An arginine on a loop of 5-hydroxyisourate hydrolase, our target, reaches for the backbone of a nanobody's CDR3. Beside it lie strands bearing histidines, leucines and serines. Everything we say about binding rests on a computed assessment of a modelled interface, so neither structures nor outcomes are measurements.

Here is the target: MGRLTTHVLDTTHGLPGAEIKVELYKVNEDSTEKLATVLTNSDGRTDAPILAGNNFLPGKYQLVFYVADYYKSKGVELDGVPFLDDVVIRFGLDDPDAHYHVPLLVSPYSFSTYRGS

And here is the starting nanobody: QVQLQESGGGLVQAGGSLRLSCAASGNISRLLYMGWYRQAPGKEREFVASIFWNGNTNYADSVKGRFTISRDNAKNTVYLQMNSLKPEDTAVYYCAVAPEPESYDEQLRLYWGQGTQVTVSS

Computed backbone of the complex, before any changes:
């Protein structure tokens, strides 16, 4: 059974990105549909897959990580309009039986992602 | 388990240079992230520089143009070339690495070195 998971590493502090709001959207031709809202846990993961089961279908999706709010909550001084505000990763799910792991390594001014296993 | 060994710290006069090295060992997968952090007495640990496995680098504003991070993937080693050192750069420098997890159940996390002292005298 396929599933979608994530993992956030706060590279500024060298700690798991805990208690970060993450939203999942299905991306359609002219719209997006919110499918889930989760918080990362103390390990920077979610307690359950963000998407799994019968709803894990091929298509275009995006994850939205509320990074600026996270760094503000940690006491980081950001610009008036933060350089990274929400971090959006748009990606495709093709194989409904595969595990898609989409982690985020993030700081206030950069991020990296990759398809994990 | 990942083990890290920093080297290259020491005492240097302002304006001088040092090169830090950090070798990662153990049964480790590809190192996705390698970075340097520093902590001065009485202060919180702060980010200095990082390099991803694809070669992308990031630097704290306070060190841009003076410090250069690089990595040798064959040796699982990260370097920090520190030029034009200032007394404000005095700190214990720590390397940290994030190995690629082998499965989704494994923690994406940093492993930390023991630190190497850098002291810049005026």
């Amino acid at each position: 059974m396929g599933r979608l998971t994530t993992h956030v590493l706060d590279t500024t502090h060298g700690l798991p990105g805990a208690e970060i709001k993450v939203e999942l959207y299905k991306v359609n031709e002219d719209s997006t549909e919110k499918l889930a809202t989760v918080l990362t846990n103390s390990d920077g993961r979610t307690d359950a897959p963000i998407l799994a089961g019968n709803n894990f279908l091929p298509g275009k999706y995006q994850l939205v990580f509320y990074v600026a709010d996270y760094y503000k909550s940690k006491g980081v001084e950001l610009d008036g309009v933060p350089f990274l505000d929400d971090v959006v990763i748009r990606f495709g799910l093709d194989d409904p039986d595969a595990h898609y792991h989409v982690p985020l390594l993030v700081s206030p001014y950069s991020f990296s992602t990759y398809r994990g296993s | 388990q990942v083990q890290l060994q920093e080297s290259g710290g020491g005492l240097v006069q302002a304006g001088g240079s040092l090169r830090l090295s950090c070798a990662a060992s153990g049964n480790i997968s590809r190192l996705l992230y390698m970075g340097w952090y520093r902590q001065a007495p009485g202060k919180e640990r702060e980010f200095v520089a990082s390099i991803f496995w694809n070669g992308n680098t990031n630097y704290a504003d306070s060190v841009k143009g003076r410090f250069t991070i690089s990595r040798d993937n064959a040796k699982n080693t990260v370097y920090l070339q520190m030029n034009s050192l200032k007394p404000e750069d005095t700190a214990v420098y720590y390397c940290a690495v994030a190995p690629e997890p082998e499965s989704y159940d494994e923690q994406l996390r940093l492993y930390w070195g023991q630190g190497t002292q850098v002291t810049v005298s005026s």

We number each chain sequentially, without an antibody scheme. That arginine is target R45, and it hydrogen bonds to the backbone of binder Y104, D105 and E106. Binder L108 and L110 rest against target L9, while binder Y33 and F52 meet target L105. Each variant is compared with the parent sequence, the best design so far.

## Variant 1

We begin with F to Y at position 52 and E to D at position 106, and predicted affinity increases. In CDR2, the new ring lies against target L105 and S112, as before. In CDR3, the shorter acid preserves the backbone hydrogen bond to target R45. Binder L32 also gains contact with target L105. We cannot apportion the credit, and both substitutions enter the parent sequence.

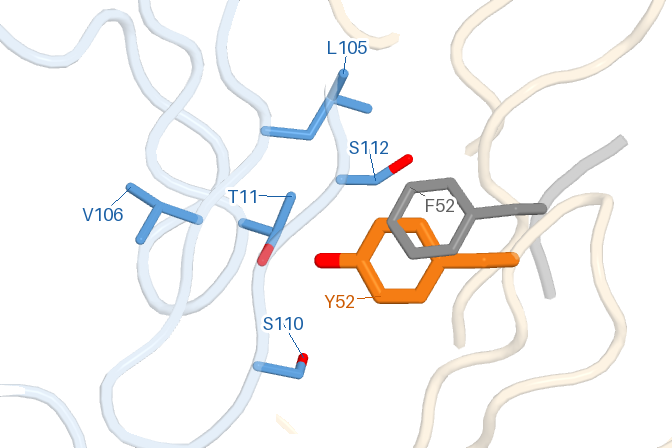
F to Y at position 52 near target T11, L105 and S112, with the old side chain gray, the new one orange and target residues blue. These views use one predicted model apiece and draw its polar contacts as dashes; some don't hold up in repeat predictions, and the text doesn't count them.

## Variant 2

Y to D at position 33, in CDR1, is predicted to be beneficial. The aspartate gives up target L105 but still touches target T11. Binder Y52 now hydrogen bonds to that threonine, and framework Y37 and F47 gain contact with target G14 and T12, respectively. Removing a bulky ring may let its neighbours settle closer. We carry D33 forward.

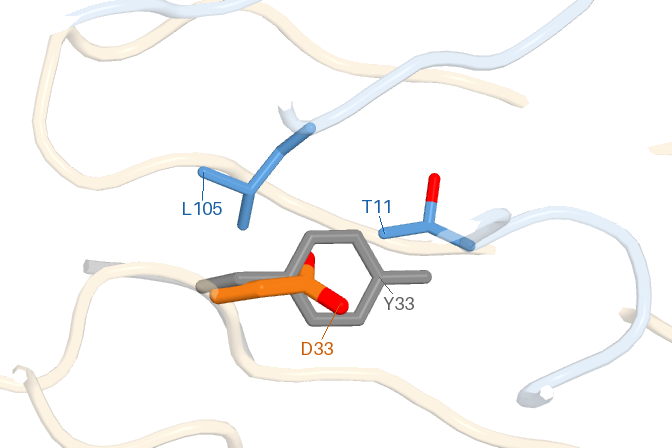
Y to D at position 33, beside target T11 and L105.

## Variant 3

With Y to F at position 52 and L to F at position 110, predicted affinity decreases sharply. Residue 52 loses its hydrogen bond and retains only target S112. In CDR3, F110 adds target T11 to the leucine's partners, L9 and G14. Binder L32, D33 and N56 lose contacts too, suggesting a wider loosening.

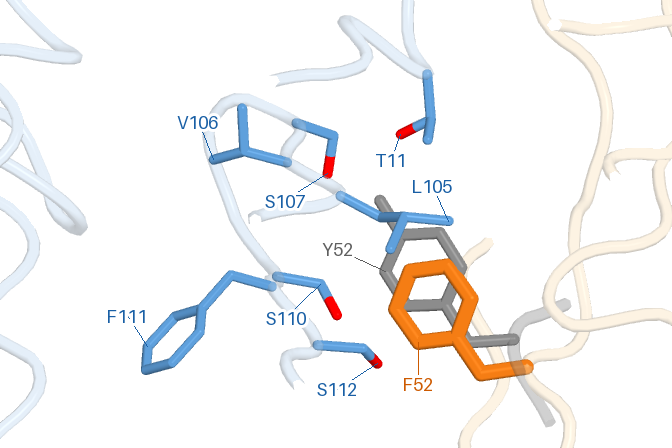
Y to F at position 52, with target T11, L105 and S112.

## Variant 4

L to P at position 32, together with L to F at position 110, is predicted to be strongly deleterious. In the parent sequence, CDR1's L32 leans on target L105 and Y114. This variant yields no reliable pose, so we cannot trace which contacts give way.

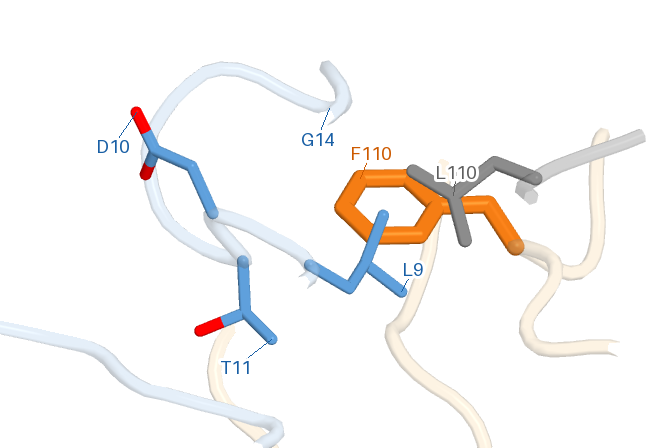
L to F at position 110, near target L9, T11 and G14.

## Variant 5

Q to D at position 107 plus L to F at position 110 is predicted to impair binding severely. The CDR3 glutamine hydrogen bonds to target H7 and the backbone of target D43. Aspartate is shorter and cannot donate such bonds from its side chain, but the pose is uncertain and its share of the loss is unknown.

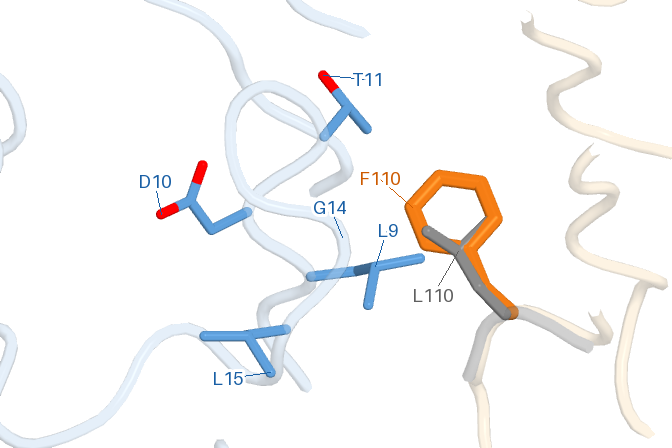
L to F at position 110, beside target L9, D10 and G14.

## Variant 6

Now take L to F at position 110 alone: predicted affinity decreases steeply. The ring keeps target L9 and G14 and adds T11. However, binder N56 loses its hydrogen bond to target S110, and binder Y104 its backbone bond to target S117. The extra bulk may shift the nanobody enough to strain distant contacts.

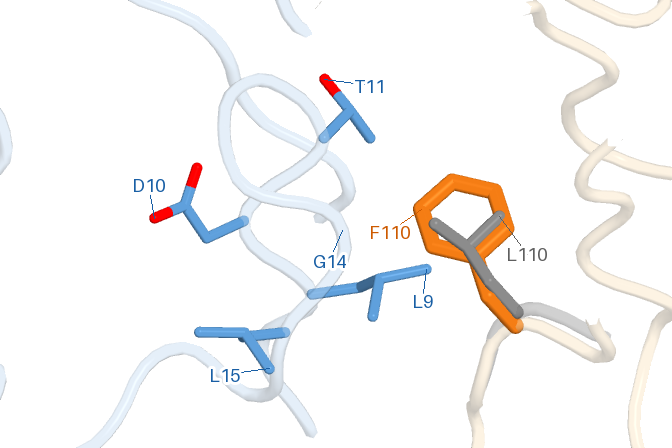
L to F at position 110, among target L9, T11, G14 and L15.

## Variant 7

N to K at position 58, in CDR2, is predicted to be highly deleterious. The asparagine hydrogen bonds to target S107, whereas lysine leaves the model without a dependable pose. A long, charged side chain may fit this polar spot poorly.

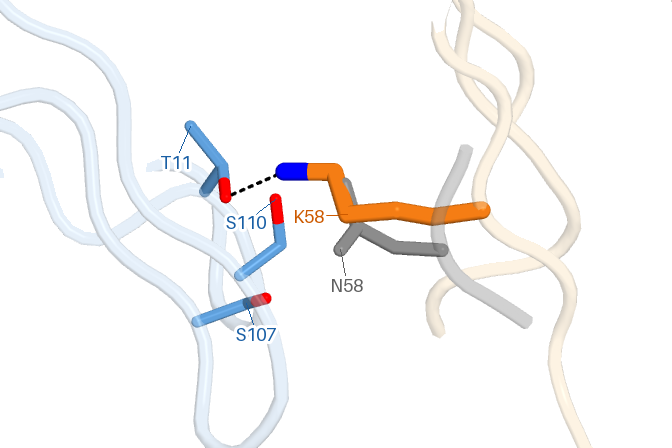
N to K at position 58, near target S107 and S110.

## Variant 8

On its own, Y to F at position 52 is predicted to impair binding. The ring still rests on target T11, L105, S110, F111 and S112, but the hydrogen bond to T11 disappears. Since only a hydroxyl is removed, we can reasonably infer that this bond matters.

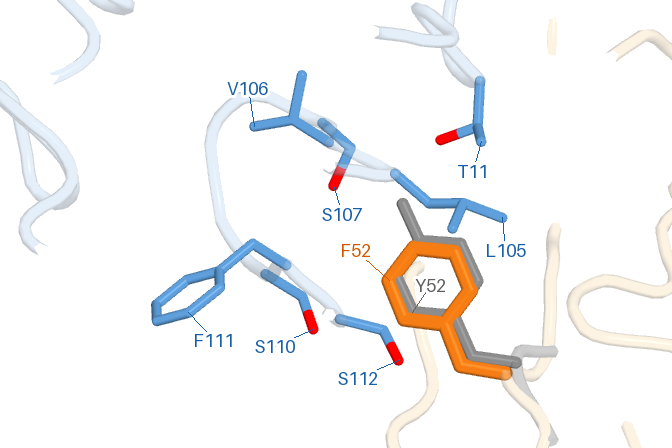
Y to F at position 52, facing target T11, L105, S110, F111 and S112.

## Variant 9

For L to P at position 32, predicted affinity decreases greatly. The leucine's contacts with target L105 and Y114 vanish, proline finds no stable partner, and the nanobody docks differently. Proline offers less hydrophobic reach and restricts the backbone, either of which could be responsible.

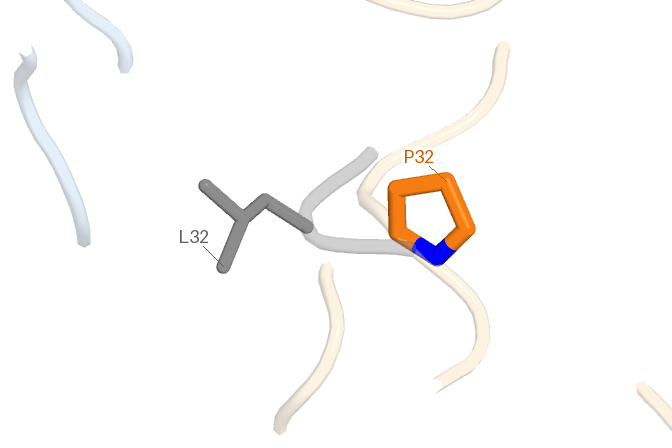
L to P at position 32, with the old binder laid onto the new pose and no target residue close enough to draw.

## Variant 10

N to E at position 58 is predicted to impair binding heavily. Glutamate retains the hydrogen bond to target S107, so the contacts do not explain the loss. Taken with lysine, it suggests that added length or charge of either sign is unwelcome.

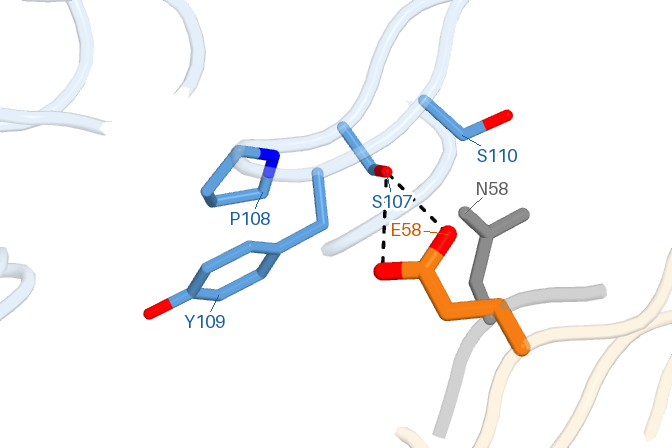
N to E at position 58, beside target S107, P108, Y109 and S110.

## Variant 11

Combining S to R at position 29 with L to F at position 110 is predicted to be deleterious. Neither residue at this CDR1 position engages the target consistently. F110 again reaches target T11, and binder N56 again loses target S110. The penalty is milder than for F110 alone, with no arginine contact to explain why.

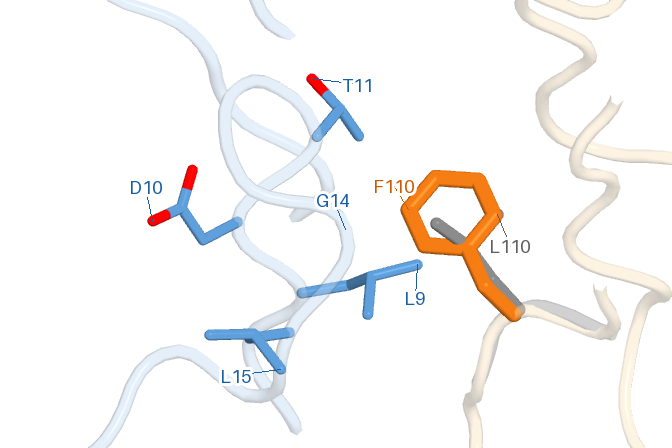
L to F at position 110, with target L9, T11 and G14.

## Variant 12

With S to Y at position 103, in CDR3, predicted affinity decreases drastically. Serine only grazes target S117, and tyrosine makes no lasting contact. Binder Y104 loses its backbone bond to that serine, and binder Q107 its packing against target H7. The large ring probably disturbs the loop's shape.

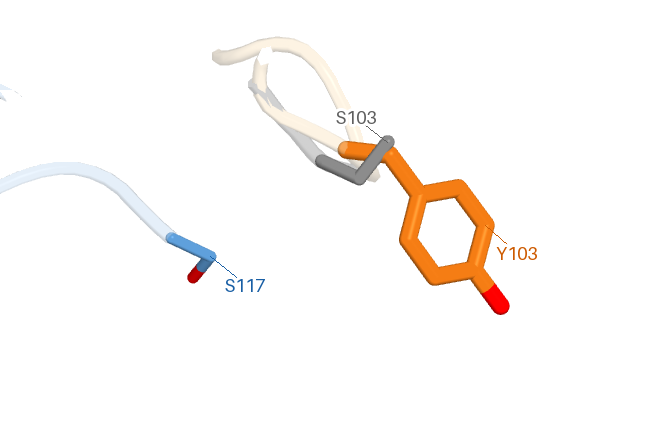
S to Y at position 103, near target S117.

## Variant 13

Y to F at position 52 with P to L at position 101 is predicted to be strongly deleterious. In CDR3, proline's faint contact with target Y114 becomes a backbone hydrogen bond, and binder L108 gains one to target H7. Yet F52 retains only target S112, and binder L32, D33 and N56 lose contacts. The gains apparently cannot compensate.

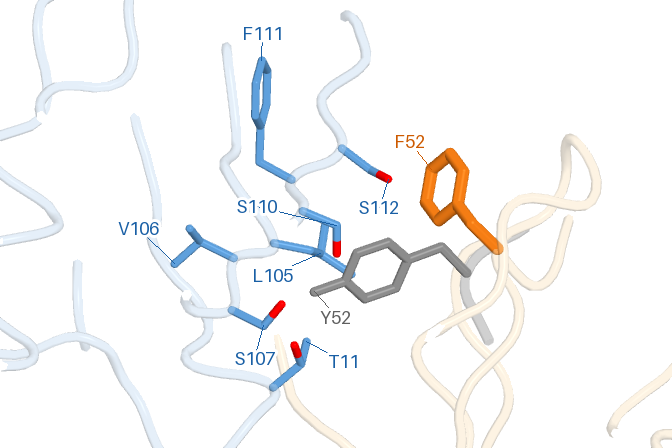
Y to F at position 52, near target L105, S110 and S112.

## Variant 14

When N to E at position 58 joins L to F at position 110, predicted affinity decreases sharply, as with each alone. E58 keeps target S107 and F110 adds target T11. Meanwhile, binder D33, Y37 and F47 lose their packing on target T11, G14 and T12, consistent with the ring crowding that stretch.

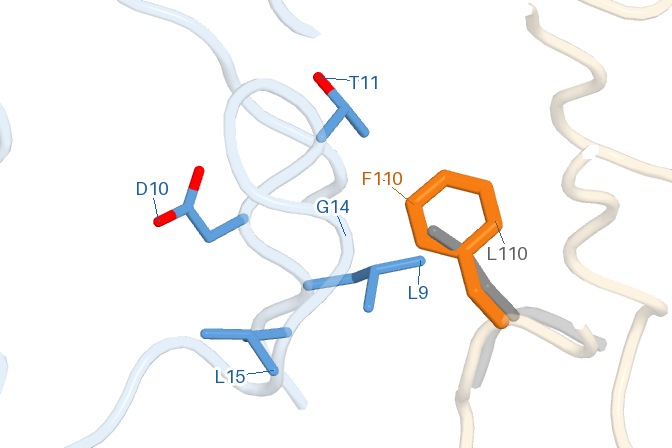
L to F at position 110, alongside target L9, T11 and G14.

## Variant 15

S to R at position 29 and L to I at position 31 are together predicted to impair binding severely. Neither original CDR1 residue holds the target steadily, and the variant has no trustworthy pose. Contacts offer no explanation, though the loop's conformation might change.

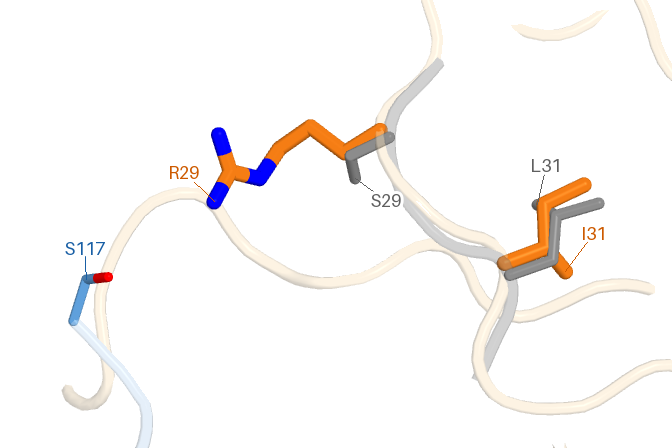
S to R at position 29 and L to I at position 31, laid onto the earlier design's pose, with target S117.

## Variant 16

Pairing L to P at position 32 with N to E at position 58 is predicted to be deleterious, though less so than either alone. P32 lets go of target L105 and Y114, while E58 trades target S107 for T12 and V76. The nanobody sits differently, which may be why the penalties do not add.

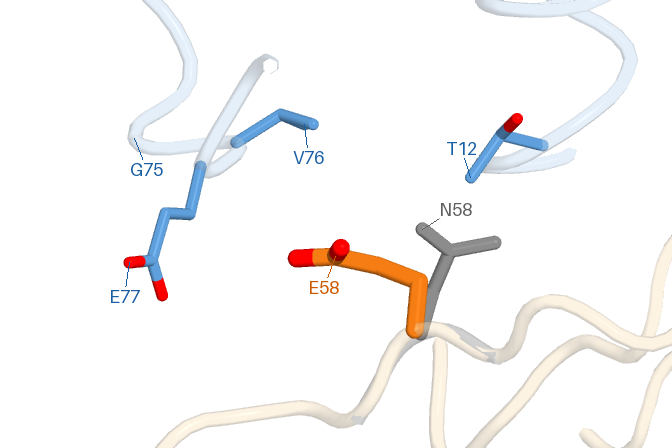
N to E at position 58 near target T12 and V76, with the old binder laid onto the new pose.

## Variant 17

For L to Y at position 32 and A to Y at position 98, predicted affinity decreases greatly. The leucine lies against target L105 and Y114, while the CDR3 alanine just brushes target L9. No convincing pose emerges. Crowding is plausible, but we cannot single out either ring.

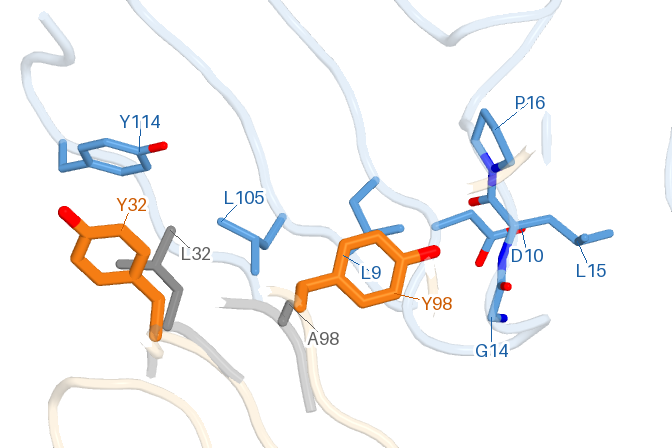
L to Y at position 32 and A to Y at position 98, laid onto the earlier design's pose, near target L9, L105 and Y114.

## What the target favors

The best design is variant 2, carrying D33, Y52 and D106. Its predicted binding is far better than the start's, and confidence in its modelled interface is moderate.

Here is its sequence: QVQLQESGGGLVQAGGSLRLSCAASGNISRLLDMGWYRQAPGKEREFVASIYWNGNTNYADSVKGRFTISRDNAKNTVYLQMNSLKPEDTAVYYCAVAPEPESYDDQLRLYWGQGTQVTVSS

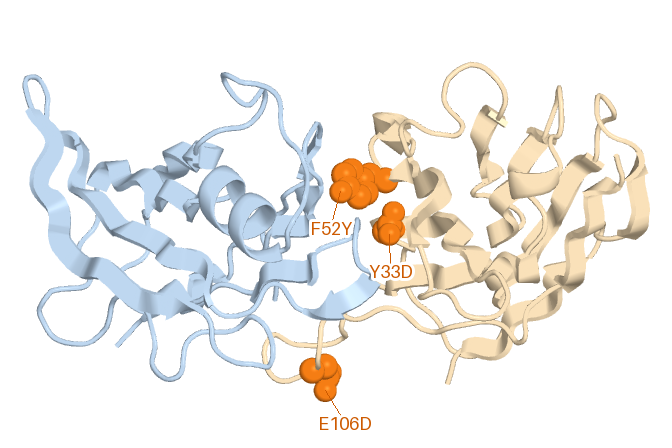
The final complex, with the target pale blue, the binder pale orange and side chains that differ from the start as orange spheres.

The predictions favor tyrosine at binder position 52, with its ring on target L105 and its hydroxyl bonded to target T11, and the smaller aspartate over tyrosine at 33. They favor leucine at 32, against target L105 and Y114, leucine at 110, against target L9 and G14, and a compact, neutral asparagine at 58, facing target S107.

In the model, the CDR3 backbone from 104 to 106 holds target R45, while binder Q107 and L108 meet target H7, although these side chains are never tested alone. The predictions argue against proline at 32, lysine or glutamate at 58, phenylalanine at 52 or 110, and tyrosine at 103. Here, extra bulk seems to cost more than it gains when it unsettles existing contacts.